The starting design was an 89-residue minibinder that threaded its first strand between two strands of its target, a C1q domain-containing protein from Dreissena polymorpha. Its helix lay across the neighbouring surface. All structures here were computed, and every effect on binding is a prediction drawn from them rather than a measurement.

Target sequence: MFKTATCLLLLCLETSALSDGISPTMPELLTTINELKQRVSALEVKNSVGPIAFTAGLRNTLVHVGDHQHIVFDIVRTNIGGAYNPVDGHFIAPVRGAYVFFVMLTNFVDHAASVQLLRNGQFLGHVLADDTGNAFSTSTLAVTAQLEVGDHVWV

Starting design: MKAKPEKLVAFNLGGDDFYASPLVPPEEKFKDKDGNIRTRLGKVIITFSSDAPESNEEIKKKMIEFGEIFKKVMKEAGFKDVEVKYKFN

Structure prediction before any mutation:
Amino acid sequence: MFKTATCLLLLCLETSALSDGISPTMPELLTTINELKQRVSALEVKNSVGPIAFTAGLRNTLVHVGDHQHIVFDIVRTNIGGAYNPVDGHFIAPVRGAYVFFVMLTNFVDHAASVQLLRNGQFLGHVLADDTGNAFSTSTLAVTAQLEVGDHVWV
Amino acid sequence: MKAKPEKLVAFNLGGDDFYASPLVPPEEKFKDKDGNIRTRLGKVIITFSSDAPESNEEIKKKMIEFGEIFKKVMKEAGFKDVEVKYKFN
């Protein structure tokens, strides 16, 4: 009976020495558990499905946009999830899922204009504002896209 | 090109617990004070749908959270009328 209990105690002690030391103490084990809990919580937040939303606009009208020139929306109103970066103008999907994007374009009178929405450089859609008269026209694109974590979407 | 990209909006439509179906009616045309024909943003309707029953309070609460943020974001983008609907199994 003593030898059986002693063997079980030694096995428990040996299995509890899982790190760089000979045998971690209870305080060291508790510290490790707390660190693991923090790392698990951070991973769960990364994987949690919560609202991701942003609205961004332009302070000034763009007059001379080059072909294929990327547009950086510099007025950010809502940026829940922190997914839009107004420095580089990219939306980066923080969680996997379906997203809807709205792009609004106004053209000047007597000019047709279009912009493209891109995912990782791949075409998702375009919005065309075509002048058919003496009025400014505003056109809206709504595109639903399945994104993976880290996918970039821009205009 | 002479263009004014005005707004960019994004919204995640949910995850494994539910999905969303946005509907954007055509933009409305109207005549302004000077007689010019202009457009304005129309109504946006979004339906959040789940296979879970309405008695599932966790999913229901999450869907409502998404719906409220969607209303906020779309109104900030200039949509005058935003309607959110919820469907359960």

The binder's strand made backbone hydrogen bonds to target I52, F54 and A56 on one side, and A98, V100, F102 and M104 on the other. Each step modified the template, meaning the best design so far. Substituted positions always belong to the binder.

## Step 1: position 8

L to F at position 8 changed a strand residue that rested against target F54, F73 and V155. The swap gave a stronger predicted binder, which became the template. F8 kept those contacts and added target Y84, F101, V103, L117, V153 and W154. The larger ring probably filled a hydrophobic, aromatic-rich pocket more completely.

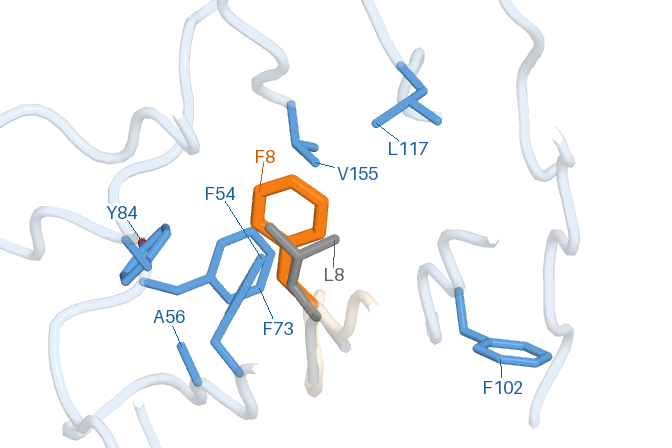
L to F at position 8 near target F54, F73 and Y84, with the old side chain gray, the new one orange and target residues blue. These views use one predicted model apiece and draw its polar contacts as dashes; some don't hold up in repeat predictions, and the text doesn't count them.

## Step 2: position 44

V to D at position 44 replaced a strand residue that only grazed target F102. Relative to the template, this seemed to strongly disfavor complex formation. No reliable pose emerged, so the cause is uncertain, but a charge here may have disrupted the binder's own packing.

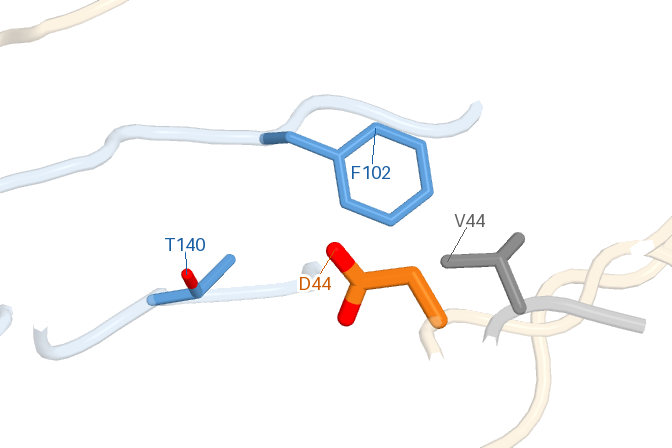
V to D at position 44, overlaid on the template's pose, with target F102 and T140.

## Step 3: positions 3, 33 and 66

This step combined A to M at position 3, K to I at 33 and F to K at 66. In the loops, A3 touched target A113 and K33 had no lasting contact, while F66 in the helix covered target V49, G50 and P51.

With these in place, the binder appeared to underperform the template. M3 gained hydrophobic partners and I33 stayed clear, but K66 barely reached target P51. Losing the ring is a plausible, though not isolated, cause.

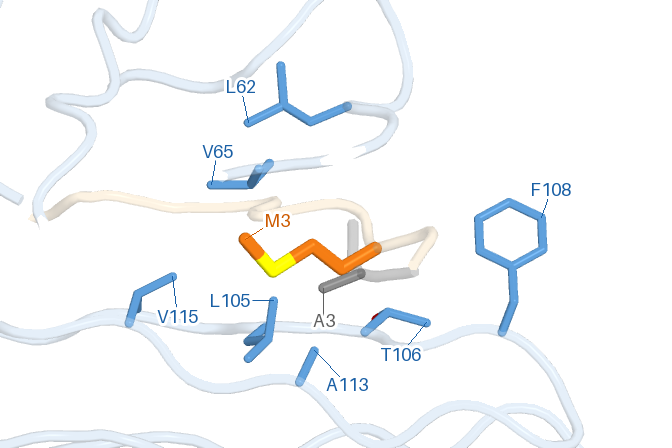
A to M at position 3, with target L62, V65, L105 and V115.

## Step 4: positions 7 and 12

K to V at position 7 came with N to Y at 12, both in the first strand. K7 lay against target M104. N12 touched target P51, I52 and Y99 and hydrogen-bonded to the backbone of G50 and I52.

Under this variant, the modelled interaction was strongly favored, and it became the template. V7 retained its contacts, while Y12 nestled among target V49, I52, V95 and Y99. The binder's helix also reached target A42 and V45. Valine suits strands and tyrosine buries more surface, so either may have helped.

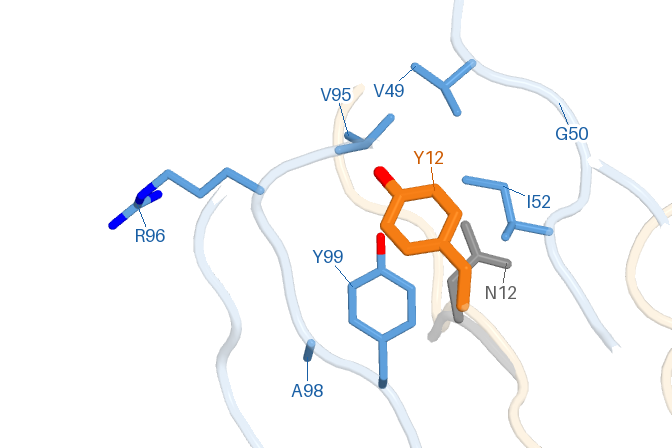
N to Y at position 12, with target V49, I52, V95 and Y99.

## Step 5: position 22

P to L at position 22 altered a second-strand residue that brushed target T144. Introducing leucine left predicted affinity about the same, and the template stayed. L22 met target V100, but binder V24 lost target F102, perhaps an even trade.

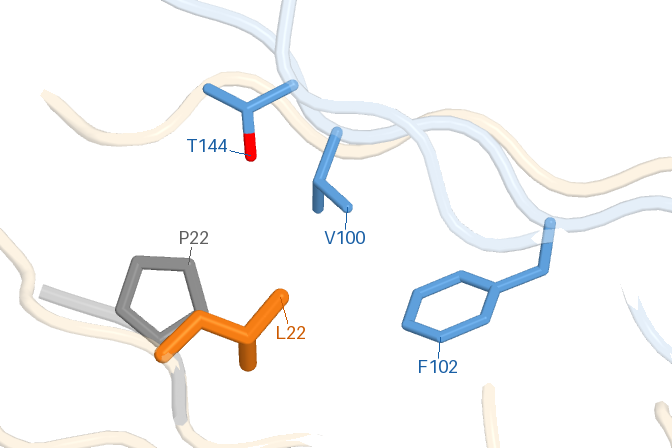
P to L at position 22, with target V100, F102 and T144.

## Step 6: position 66

F to Y at position 66 added a hydroxyl to the helix ring lying on target G50 and P51. The swap left a weaker predicted binder. Y66 hydrogen-bonded to the target's G50 backbone but no longer packed against that residue, and binder E58 lost target A42 and V45. Together with the earlier lysine, this suggested that the patch prefers a nonpolar side chain.

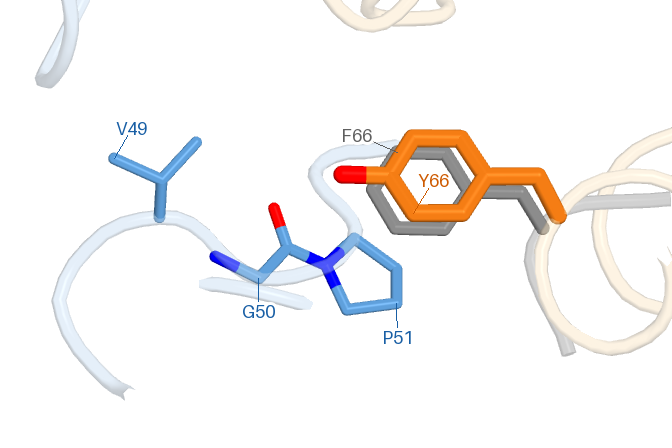
F to Y at position 66, with target V49, G50 and P51.

## Step 7: position 13

L to G at position 13 removed a side chain that sat just past the first strand, against target A98, Y99 and V100. Compared with the template, glycine seemed to sharply disfavor complex formation. Only the backbone bond to target A98 remained. The hydrophobic patch was probably left uncovered and the loop more flexible.

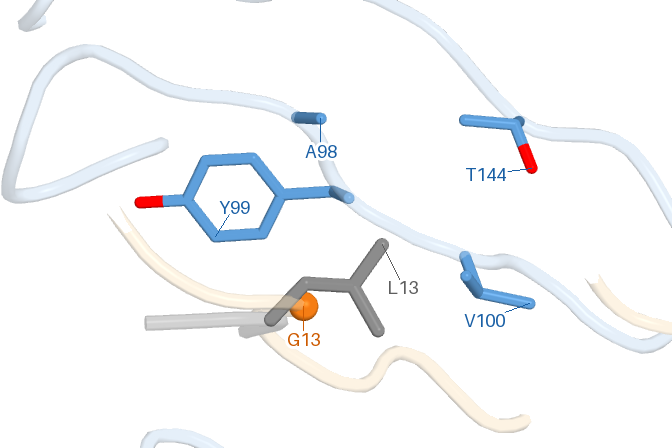
L to G at position 13, with target A98, Y99 and V100.

## Step 8: positions 12, 37 and 65

The substitutions were Y to K at position 12, I to V at 37 and E to P at 65. Y12 touched target V49, I52, V95 and Y99, strand residue I37 skimmed target A135 and F136, and helix residue E65 met target P51.

With all three, the binder appeared to fall short of the template. V37 found target N134, but K12 lost V49, P65 hardly touched P51, and the helix left target A42 and V45. Either the lost ring or a helix-distorting proline could be responsible.

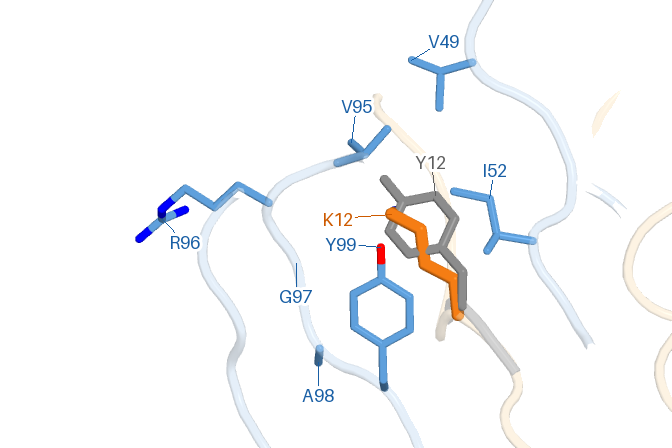
Y to K at position 12, with target V49, I52, V95 and Y99.

## Step 9: positions 3, 9 and 24

A to S at position 3 accompanied V to Q at 9 and V to I at 24. Loop residue A3 touched target V65 and N107, strand residue V9 lay on target T55 and F102, and loop residue V24 met target F102 and A142.

The computed interaction was favored under this variant, which became the template. S3 made no lasting contact and I24 kept only A142. Q9 preserved its packing and added a hydrogen bond to target T55, while binder K72 gained one to target T78. These bonds may explain the gain, though no substitution was tested alone.

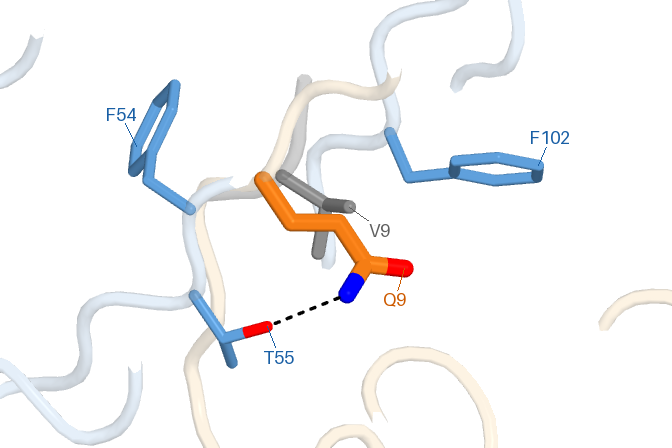
V to Q at position 9, with target F54, T55 and F102.

## Step 10: positions 4 and 7

K to E at position 4 was paired with V to A at 7. K4, in the opening loop, had no stable partner, and V7 made a backbone bond to target M104. Introducing the pair lowered predicted affinity. A7 kept that bond and E4 grazed target T106, so the contacts explain little. Alanine's weaker preference for strands is one possibility.

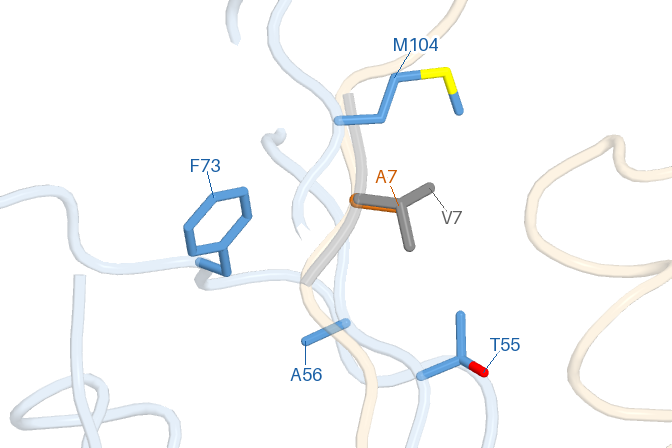
V to A at position 7, with target T55, A56, F73 and M104.

## Step 11: positions 7, 12 and 27

This step took V to F at position 7, Y to L at 12 and E to P at 27. V7 bonded to target M104, Y12 sat among target V49, I52, V95 and Y99, and strand residue E27 hydrogen-bonded to the target's T140 backbone.

Swapping these in produced a much weaker predicted binder. F7 added packing on target M104, but L12 traded V49 for G97 and P27 lost the bond to T140. Proline may also have disturbed its strand, so the cause remained unresolved.

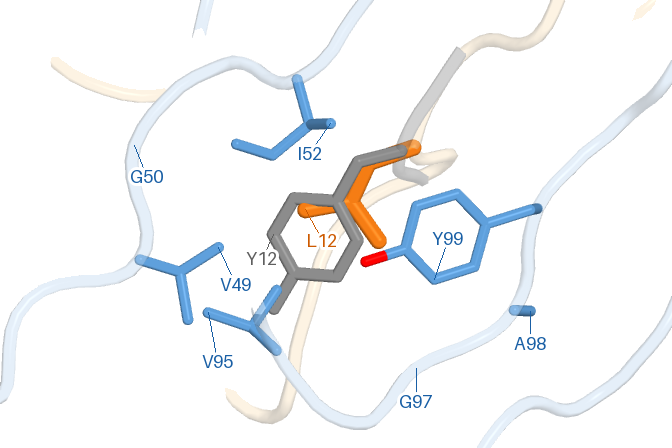
Y to L at position 12, with target V49, I52, V95 and Y99.

## Step 12: positions 4, 9 and 79

K to L at position 4 joined Q to D at 9 and F to L at 79. K4 had no regular contact, Q9 bonded to target T55 beside F102, and loop residue F79 rested on target F102 and M104.

Against the template, the set seemed to strongly disfavor complex formation. Yet D9 and L79 kept their partners, and L4 gained target T106. Binder E76 lost its bond to target T55, perhaps repelled by D9, whose charge may also have been costly to bury beside target F102.

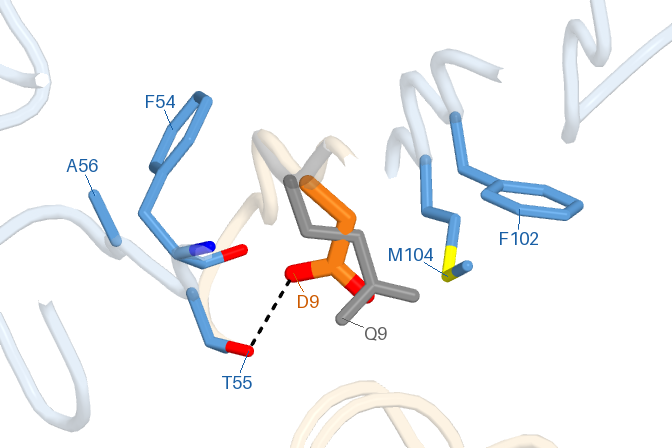
Q to D at position 9, with target T55, F102 and M104.

## Step 13: positions 13 and 16

L to I at position 13 came with D to P at 16, in the same loop. L13 covered target A98, Y99 and V100, while D16 brushed target S48 and V49. With both in place, the binder appeared to trail the template badly. I13 retained leucine's partners and P16 still grazed V49, so these contacts offer little explanation. Either residue could have strained the loop by restricting its backbone.

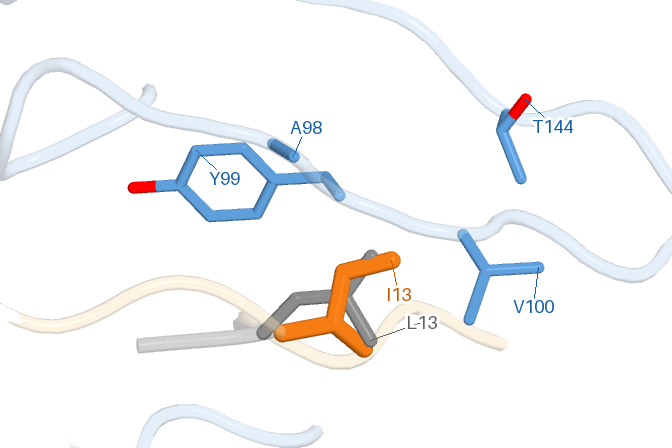
L to I at position 13, with target A98, Y99 and V100.

## Step 14: position 10

A to M at position 10 enlarged a strand residue facing target F54 and F101. Under this variant, the modelled interaction was heavily disfavored. M10 touched more of the target, adding I52, A53, F91 and Y99, but those contacts probably reflected crowding in a small space.

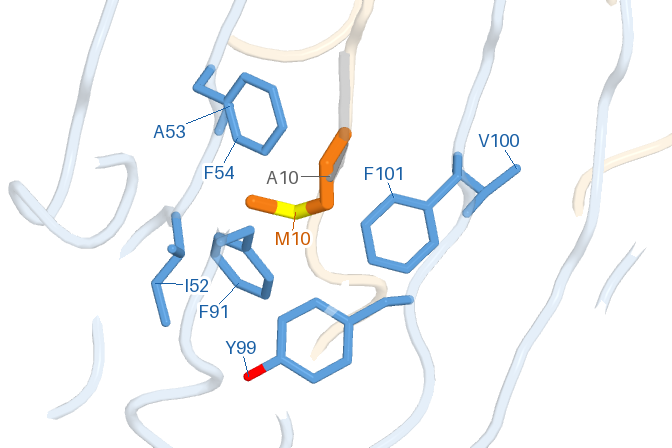
A to M at position 10, with target F54, F91, Y99 and F101.

## Step 15: positions 39 and 79

T to V at position 39 was combined with F to L at 79. Strand residue T39 skimmed target T138 and S139, and F79 lay on target F102 and M104. Introducing both kept predicted affinity roughly level, and the template stayed. V39 settled on target T138, while L79 only grazed M104. Unless the effects cancelled, L79 was probably not the main problem in step 12.

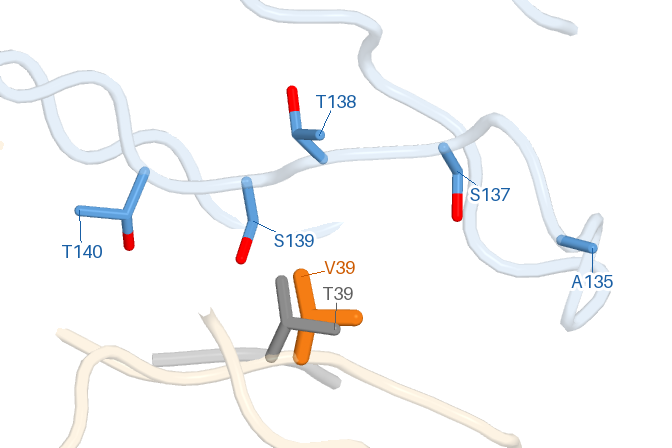
T to V at position 39, with target T138, S139 and T140.

## What this target wants

The best design came from step 9 and carried S3, V7, F8, Q9, Y12 and I24. It was predicted to bind far better than the start, with a confidently modelled interface.

Final design: MKSKPEVFQAFYLGGDDFYASPLIPPEEKFKDKDGNIRTRLGKVIITFSSDAPESNEEIKKKMIEFGEIFKKVMKEAGFKDVEVKYKFN

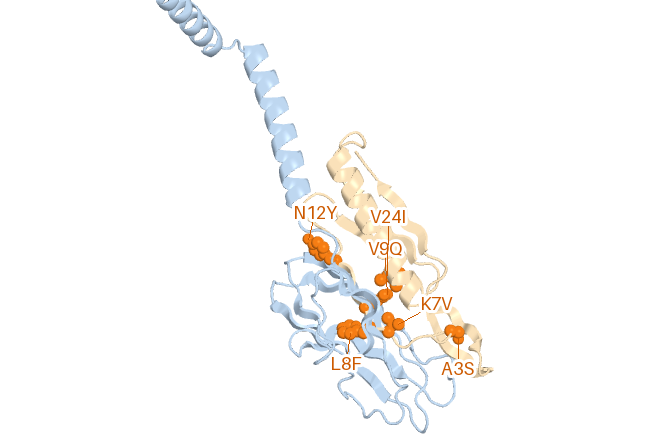
The final complex, with the target pale blue, the binder pale orange and side chains that differ from the start as orange spheres.

The predictions favor a binder whose positions 7 to 13 pair with target strands on both sides. They call for a large aromatic at 8 to fill the pocket around target F54 and F73, a small residue at 10, and leucine at 13 against target V100. Outside that stretch, they prefer phenylalanine at 66 over target G50 and P51. Valine at 7, glutamine at 9 near target T55, and tyrosine at 12 near target V49 and Y99 also look suitable, although each arrived with other substitutions.

The predictions argue against bulk at 10, glycine at 13, a hydroxyl at 66 and aspartate at 44. More tentatively, they discourage aspartate at 9 and proline at 16, 27 or 65. Extra contacts alone did not ensure better predicted binding, which seemed to depend on each side chain fitting its space.